# Shaping a minibinder against a Bacillales DUF3168 protein

## The starting design and how it sat

The starting design was a helical minibinder of 84 residues, set against the strands and loops of a DUF3168 domain-containing protein from Bacillales.

Target sequence: MINLKPLVVSALESNQALISLLGGPRIYFMVAPDAEEFPRITYYELNNTDEDYADDDPFSSRVSFQISIWTKDPAQISPIALEVDQTMAESGFYRTFTTDLYEDDTKVFHKPMRYSIIKEVVS

Starting binder: MSFIEKLKELLEEILKEQKKRLEEEGYYIDFEEDIEYLLKMLDSAKSPKSAIKFIKSVIIFLLPKKERKKYRKKLKKLIEEEEQ

Predicted structure:
């Protein structure tokens, strides 16, 4: 099973425009340690499945991630989302889903962005 | 069983619920690495109060709204048992 979590976090952290928009390297696996830190990004893996293979064909994996933007200022969403989308595209991912949500309990805007890639695993 | 160990069990339960929900949507999440990472974050908490804040953040920001009440109640029960 291929592990792409380090690639995704490294790519996002290497985008200096994104880091500037966030006010620091506020990119966390699954959950931020400080619930009041905004804006921030969380990411987690949605899928990592091996594809079927024939004896002579390369084995491949489908890997999917959700990248979530969390902010209390909705004006921050579009600029941050643009940088996330450009970084994921440059890393070879394609976007499969995105929307805009509002969490009325916490008064936080949430933009989930889902990405997939098919990676060839050559042994 | 210590309070921190009870919080770890609750965290594992929350992640199993998220895994189940994602599997119903046609996804598969690597449970072992995800839980191990979050358990390490919980272990790094400076105090029981900080550990509670972390679990609250998990409940609010990782789970869908319909599941938050269940886990808020479980957390409240653990806090009350510790304060006895």
């Amino acid at each position: 099973m291929i592990n792409l979590k380090p690639l995704v976090v490294s790519a996002l952290e290497s985008n200096q425009a994104l880091i500037s928009l966030l006010g620091g390297p506020r990119i966390y696996f699954m959950v931020a340690p400080d619930a009041e830190e905004f804006p921030r990004i969380t990411y987690y893996e949605l899928n990592n499945t091996d594809e079927d293979y024939a004896d002579d064909d390369p084995f491949s994996s489908r890997v999917s991630f959700q990248i979530s933007i969390w902010t209390k200022d909705p004006a921050q969403i579009s600029p941050i989302a643009l940088e996330v989308d450009q970084t994921m595209a440059e890393s070879g991912f394609y976007r499969t889903f995105t929307t805009d949500l509002y969490e009325d309990d916490t008064k936080v805007f949430h933009k989930p962005m889902r990405y997939s890639i098919i990676k060839e695993v050559v042994s | 069983m210590s309070f921190i160990e009870k919080l770890k069990e609750l965290l594992e339960e929350i992640l199993k619920e998220q895994k189940k929900r994602l599997e119903e949507e046609g996804y598969y999440i690597d449970f072992e690495e995800d839980i191990e990472y979050l358990l390490k974050m919980l272990d790094s908490a400076k105090s029981p109060k900080s550990a509670i804040k972390f679990i609250k953040s998990v409940i609010i920001f990782l789970l869908p709204k319909k599941e938050r009440k269940k886990y808020r109640k479980k957390l409240k029960k653990l806090i009350e048992e510790e304060e006895q």

All structures and binding effects described here came from computation, not from measurement.

Helix 1 of the binder and the loop after it lay along the target strand bearing Leu46 and Asn47, with binder Glu25 paired to target Arg114. Helix 2 met target Lys5, Phe29 and Met30, while helix 3 covered target Val31 and Trp70. Basic side chains on helix 4 reached an acidic stretch of the target, Glu103 to Asp105.

## Helix 1 and the adjoining loop

The binder loop mutation Tyr28→Asn left computed binding about where it had been. Both residues hydrogen-bonded through their backbone to target Asn47 and Asn48 and rested against Thr49. Backbone bonds need no particular side chain, which probably made the ring dispensable. The starting design was retained.

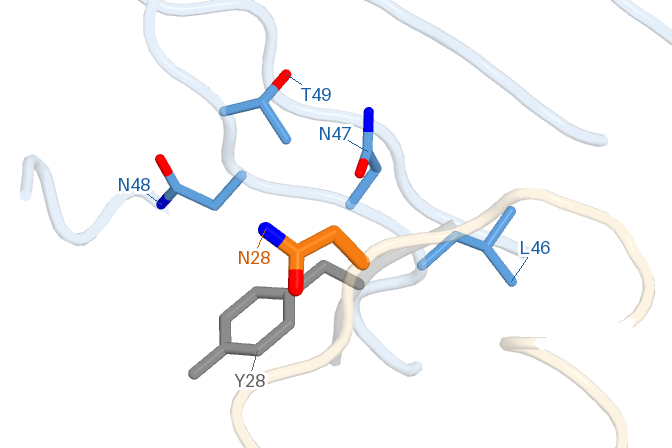
Binder Tyr28→Asn is shown beside target Leu46, Asn47, Asn48 and Thr49, with the old side chain gray, the new one orange and target residues blue. These views use one predicted model apiece and draw its polar contacts as dashes; the discussion ignores those that don't recur across predictions.

With Glu12→Arg and Gln18→Phe, both in helix 1, computed binding went up sharply. Position 12 had no lasting contact with the target in either form. Gln18 had only grazed target Tyr44, whereas Phe18 lay against both Tyr44 and Met30. Binder Phe31 also reached Met30, although helix 2 gave up some contacts, including the salt bridge from Glu33 to target Lys5.

An aromatic ring suits methionine and tyrosine neighbors, so Phe18 offered the more visible explanation, but the pairing left the credit unassigned. Both mutations were carried forward.

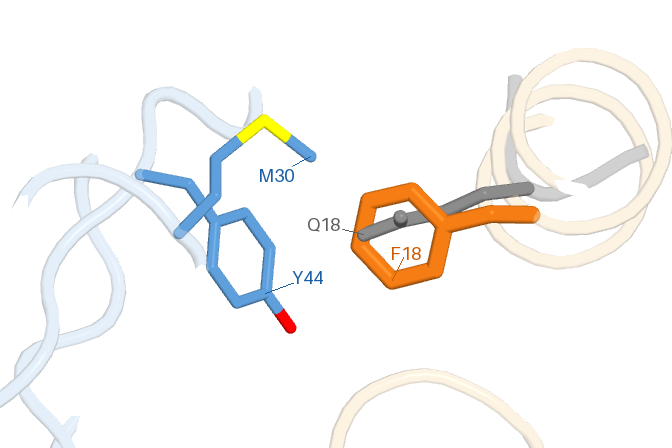
Binder Gln18→Phe is shown with target Met30 and Tyr44.

A variant combining Glu25→Arg in helix 1, Tyr27→Trp in the loop and Leu62→Phe in helix 3 greatly underperformed the best design so far in silico. Target Arg114 lost its salt bridge with Glu25 and its hydrogen bond with Tyr27, and now faced another positive charge. Trp27 still touched target Leu46 and Asn47, and Phe62 still touched target Met30 and Val31. Repulsion at Arg114 was a plausible cause, though the larger rings may have contributed. The variant was discarded.

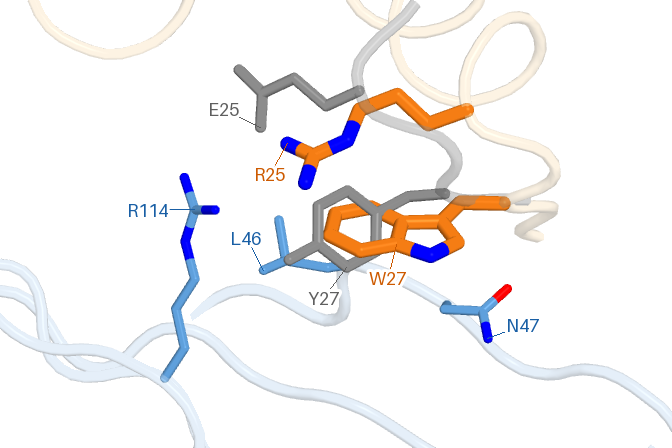
Binder Tyr27→Trp and Glu25→Arg appear beside target Leu46, Asn47 and Arg114.

## Helix 3 and its surroundings

Pairing Asp30→Met in the binder loop with Leu62→Ile was predicted to diminish binding. The new methionine settled against target Met1, which the aspartate had hardly reached. Ile62, however, kept target Met30 while losing Val31, and binder Tyr28 lost its backbone bond to target Asn48. Isoleucine branches closer to the backbone than leucine and may have fitted less well, but the two effects could not be separated. Neither mutation was kept.

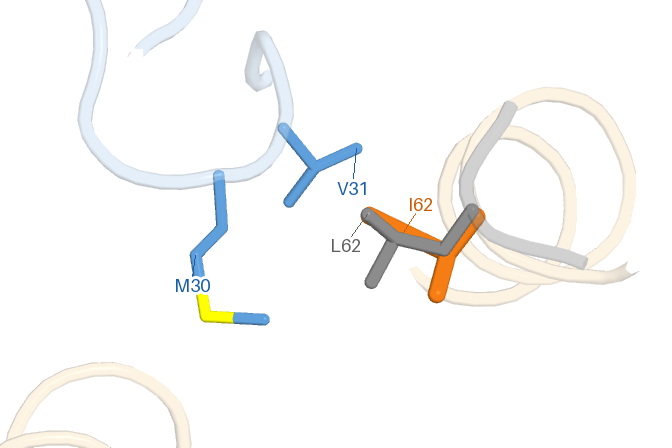
Binder Leu62→Ile is drawn with target Met30 and Val31.

Phe18→Val, together with Lys53→Tyr and Leu62→Val in helix 3, made the design far less likely to bind, by the model. Beforehand, Phe18 and Leu62 had covered the target's hydrophobic patch around Met30, and Lys53 had formed a salt bridge with target Asp34. This variant could not be placed reliably on the target, so its contacts were unknown. Shrinking two hydrophobic side chains while removing a charge pair may have taken away too much at once, and the set was dropped.

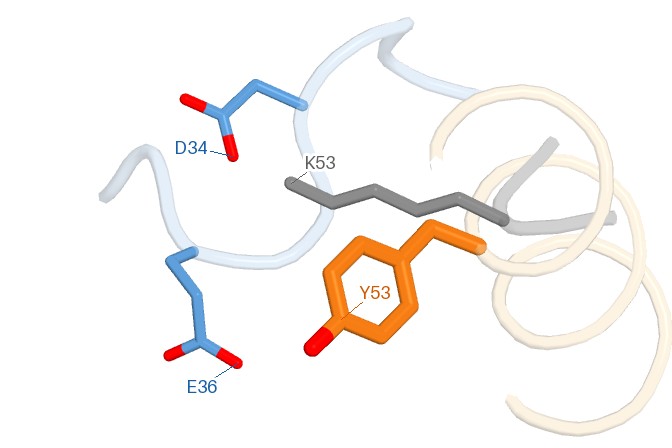
Binder Lys53→Tyr is shown near target Asp34 and Glu36.

The single mutation Ile60→Gln in helix 3 outperformed the best design so far in silico and was adopted. Both side chains leaned on target Thr106, and the only other change was that binder Phe61 drew away from target Ala35 and Val108. These contacts did not explain the gain.

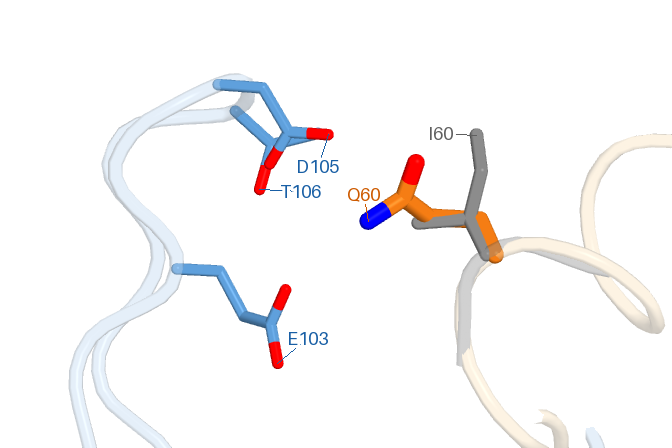
Binder Ile60→Gln appears with target Glu103, Asp105 and Thr106.

Tyr28→Asn was then combined with Val58→Ala and Phe61→Ser in helix 3, and computed binding rose. Asn28 kept the backbone bond to target Asn47 but not the one to Asn48, and Ala58 stayed on target Val31. Phe61 had rested on target Trp70, which Ser61 merely brushed. Elsewhere, binder Ser57 gained a hydrogen bond to the backbone of target Ala32 and a contact with Ala35, binder Leu38 reached target Val31, and Gln60 left target Thr106.

Smaller side chains may have let helix 3 settle closer to the target loop. Tyr28→Asn had been neutral earlier, which pointed toward the helix mutations without singling out either. All three were carried forward.

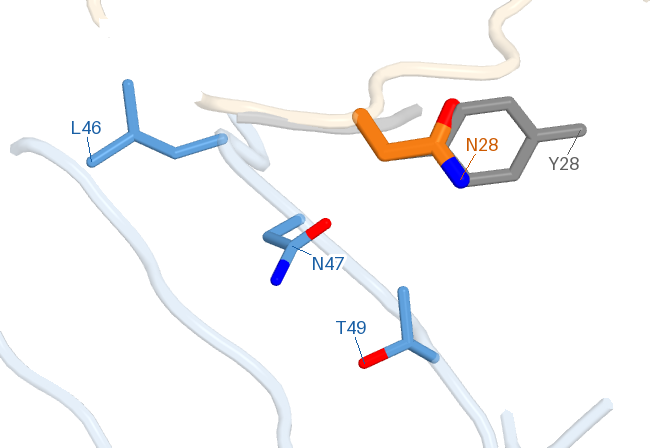
Binder Tyr28→Asn is drawn beside target Leu46, Asn47 and Thr49.

Lys53→Arg made no appreciable difference to predicted binding. The lysine by now only skimmed target Pro33 and Asp34, while arginine formed a salt bridge with that aspartate. Charge pairs near solvent often yield little, because water already satisfies both partners, and that may have applied here. Lys53 stayed.

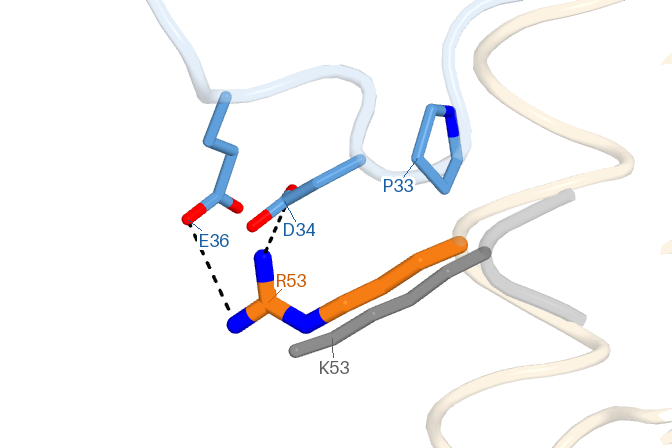
Binder Lys53→Arg is shown with target Pro33, Asp34 and Glu36.

## Around the target's Met30, Arg40 and Tyr44

A variant with Phe18→Gln and, in helix 4, Arg72→Tyr performed on a par with the best design so far in silico. Gln18 made only glancing contact with target Met30 and Tyr44, where the ring had been seated. Tyr72 gave up the salt bridge to target Asp105 and found no stable partner. Binder Asp34 did regain target Met30, but the contacts did not readily explain why the losses cost nothing. Phe18 was apparently not essential in this setting, a caution against crediting it with the whole earlier gain. Neither mutation was adopted.

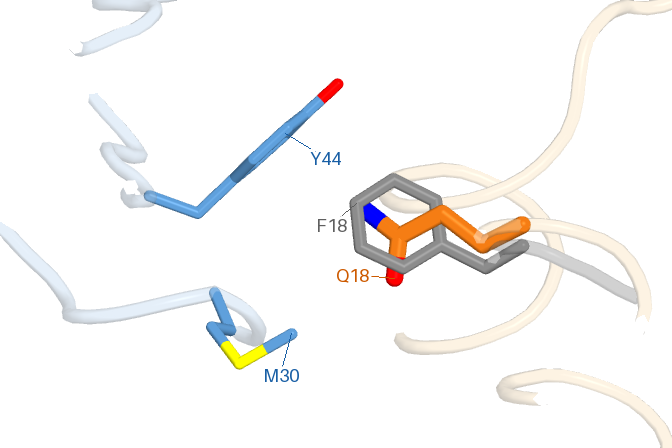
Binder Phe18→Gln appears beside target Met30 and Tyr44.

Computed binding fell steeply with Ser57→His in helix 3. Histidine preserved the serine's bond to the backbone of target Ala32 and its contact with Ala35, and it added contact with Val31 and a hydrogen bond to Arg40. The longer list of contacts was therefore misleading. Perhaps the ring crowded a tight space or buried polar atoms at too high a price. Ser57 was retained.

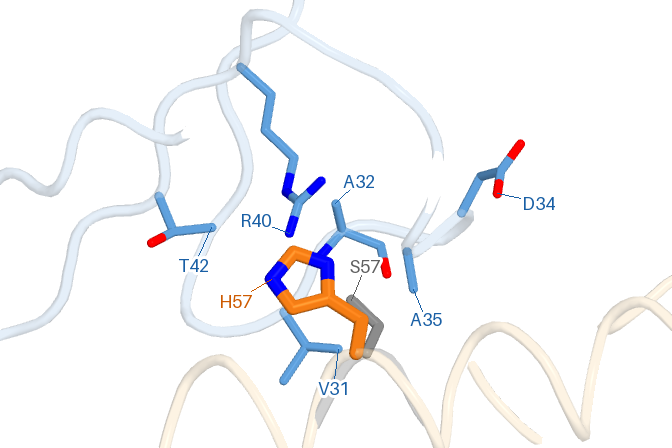
Binder Ser57→His is shown among target Val31, Ala32, Asp34, Ala35, Arg40 and Thr42.

One helical turn along, Ser61→Asp left the design about as likely to bind, by the model. Where serine had made only light contact, aspartate formed a salt bridge with target Arg40, bonded to the backbone of Ala32 and lay against Trp70. Binder Gln60 lost its own hydrogen bond to Arg40, so the variant may simply have traded one partner for another. It was not kept.

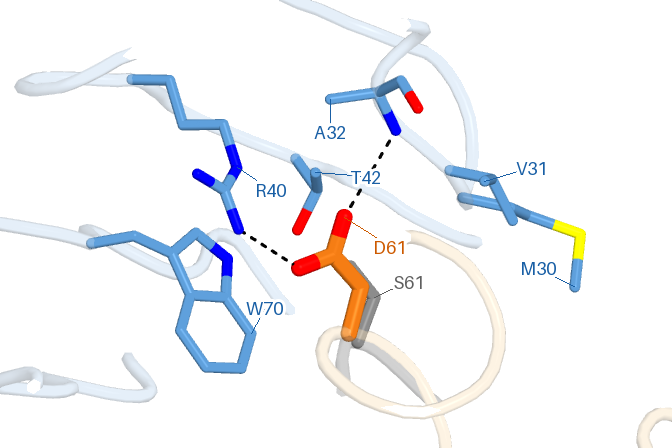
Binder Ser61→Asp is drawn with target Met30, Val31, Ala32, Arg40, Thr42 and Trp70.

Phe18→Tyr underperformed in silico and was set aside. The ring still met target Met30 and Tyr44, but binder Leu62 lost contact with Met30. Since glutamine had been tolerated here in a paired variant, polarity alone was an unlikely cause. More plausibly, a hydroxyl at the tip of a rigid ring fitted poorly and disturbed nearby packing.

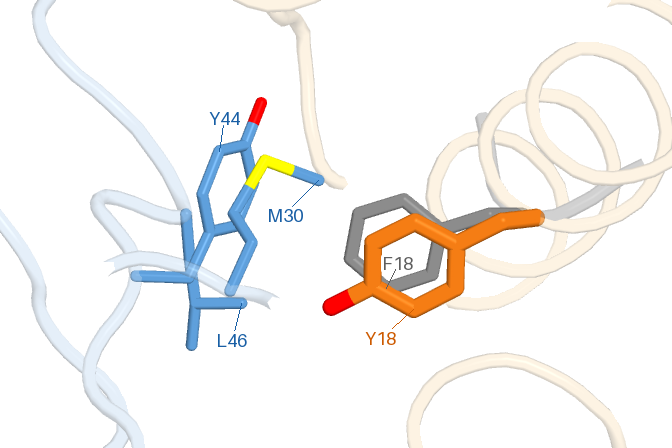
Binder Phe18→Tyr appears with target Met30, Tyr44 and Leu46.

## Across the loop and helices 2 and 3

Predicted binding held steady with Tyr27→Leu in the binder loop. Tyrosine had touched target Leu46 and hydrogen-bonded to Arg114, whereas leucine lay against Leu46 and Asn47 without that bond. Binder Ile29 also gained contact with target Glu45. Covering Leu46 may thus have mattered more than the hydrogen bond. Tyr27 remained.

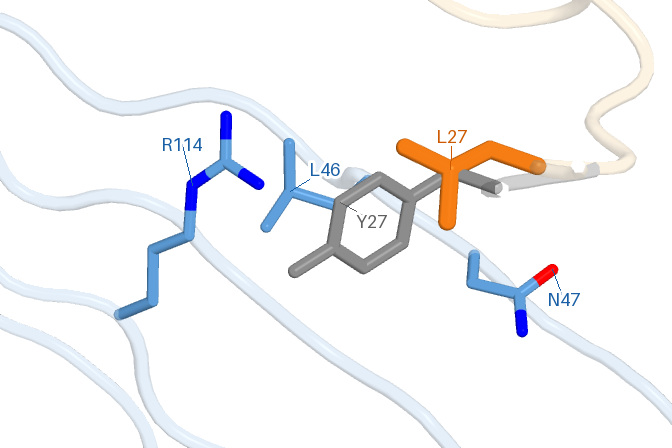
Binder Tyr27→Leu is shown beside target Leu46, Asn47 and Arg114.

In helix 2, Leu38→Phe lowered computed binding. Leucine had spanned target Met30 and Val31. Phenylalanine instead met target Phe29 and Met30, and binder Tyr37 lost its hold on Phe29. The larger ring seemed to displace a neighbor while abandoning Val31, and the mutation was rejected.

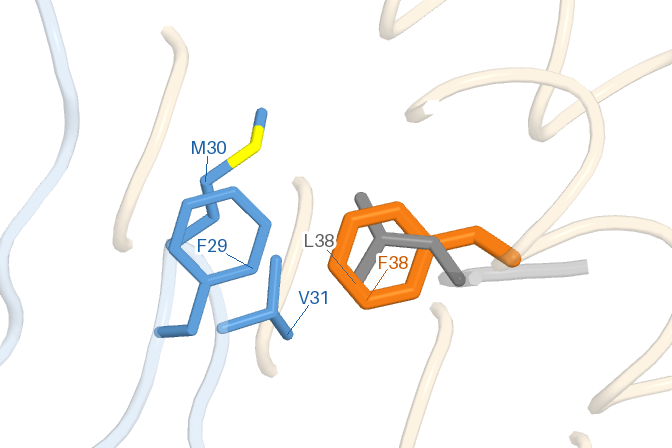
Binder Leu38→Phe is drawn with target Phe29, Met30 and Val31.

Ser61→Thr was predicted neither to boost nor to diminish binding. The added methyl group turned light touches on target Thr42 and Trp70 into fuller contact. As with aspartate, this suggested a position that accepted several small side chains without favoring one. Ser61 stayed in place.

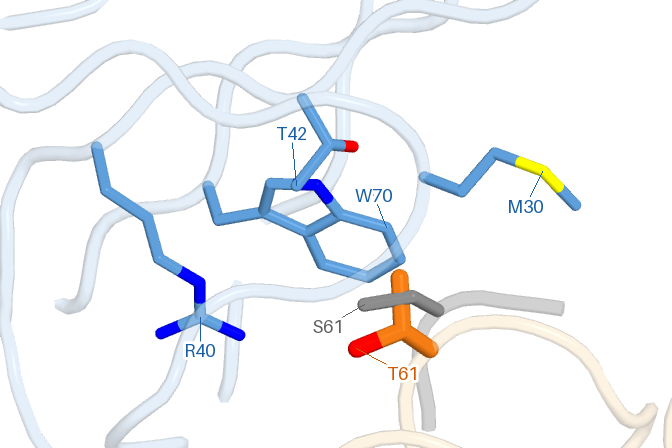
Binder Ser61→Thr appears with target Met30, Arg40, Thr42 and Trp70.

Asp34→Val in the binder's helix 2 was predicted to boost binding. The aspartate had paired with target Lys5 and touched Phe29, while valine sat against target Met30. Binder Glu33 took over the salt bridge to Lys5, so the design seemingly gained hydrophobic contact without sacrificing the charge pair. Farther off, Asn28 gained a backbone bond to target Leu46 and Gln60 reached target Val108, while Tyr27 lost its bond to target Arg114 and Arg72 its bridge to target Asp105. This variant became the best design so far.

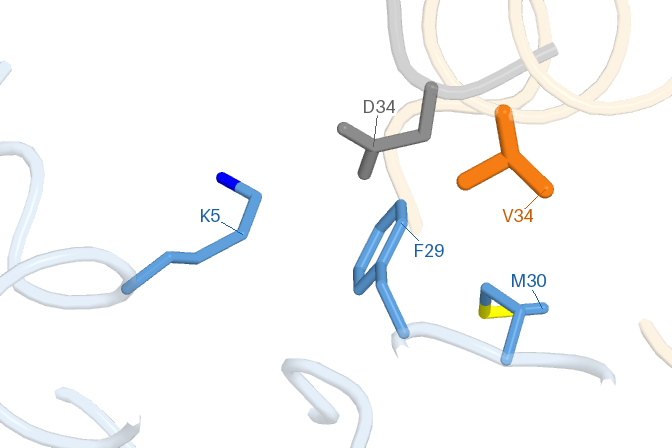
Binder Asp34→Val is shown beside target Lys5, Phe29 and Met30.

Combining Leu38→Met, Ala58→Val and Leu62→Pro made the design much less likely to bind, by the model. Met38 added target Met30 to its contact with Val31, and Val58 stayed on Val31. Pro62 lost the leucine's contact with Val31, and binder Gln60 came away from target Trp70 and Val108. Proline lacks the backbone hydrogen that helices rely on, making it the likeliest cause, though it was not tested alone. None of these mutations was kept.

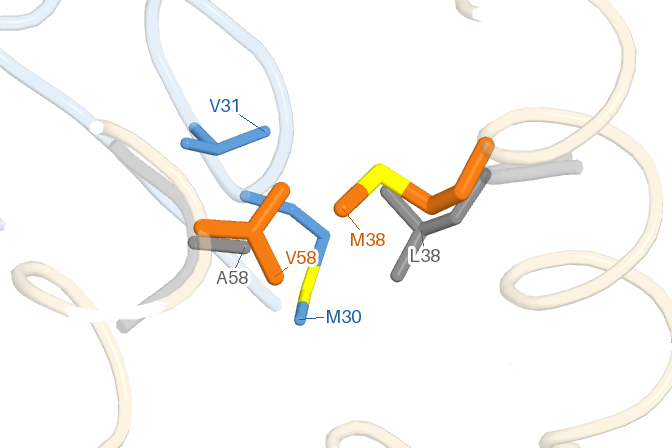
Binder Leu38→Met and Ala58→Val are drawn with target Met30 and Val31.

## The whole interface

The best design overall was the variant that introduced Asp34→Val, which also carried Glu12→Arg, Gln18→Phe, Tyr28→Asn, Val58→Ala, Ile60→Gln and Phe61→Ser. It far outperformed the starting design in silico, and its interface was predicted with confidence.

Final binder: MSFIEKLKELLREILKEFKKRLEEEGYNIDFEEVIEYLLKMLDSAKSPKSAIKFIKSAIQSLLPKKERKKYRKKLKKLIEEEEQ

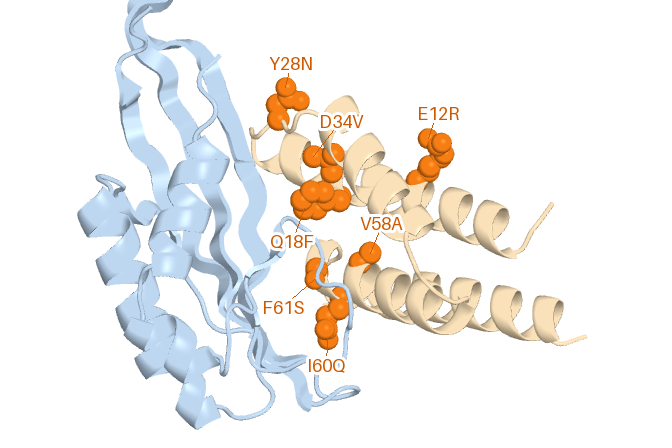
The final complex is shown with the target pale blue, the binder pale orange and the side chains that differ from the start as orange spheres.

The predictions favored hydrophobic cover of moderate size over target Met30 and Val31, supplied by binder Val34, Leu38, Ala58 and Leu62 and flanked by Tyr37 and Phe54. Every variant that replaced Leu62 fared worse, although each carried other mutations. At binder position 18, facing target Met30 and Tyr44, phenylalanine was preferred to tyrosine without proving indispensable. On helix 3, the model favored Ser57 against the backbone of target Ala32 and Gln60 beside target Arg40 and Trp70, and it accepted serine, threonine or aspartate at position 61.

Around this center, the favored design covered target Leu46 with Leu22 and Tyr27, bonded to the strand through the backbone of residue 28, and matched charges: binder Glu25 with target Arg114, Glu33 with target Lys5, and Arg68 and Arg72 with target Glu103. The predictions argued against histidine at binder position 57 and phenylalanine at 38 and, less directly, against a positive charge at 25 or proline at 62.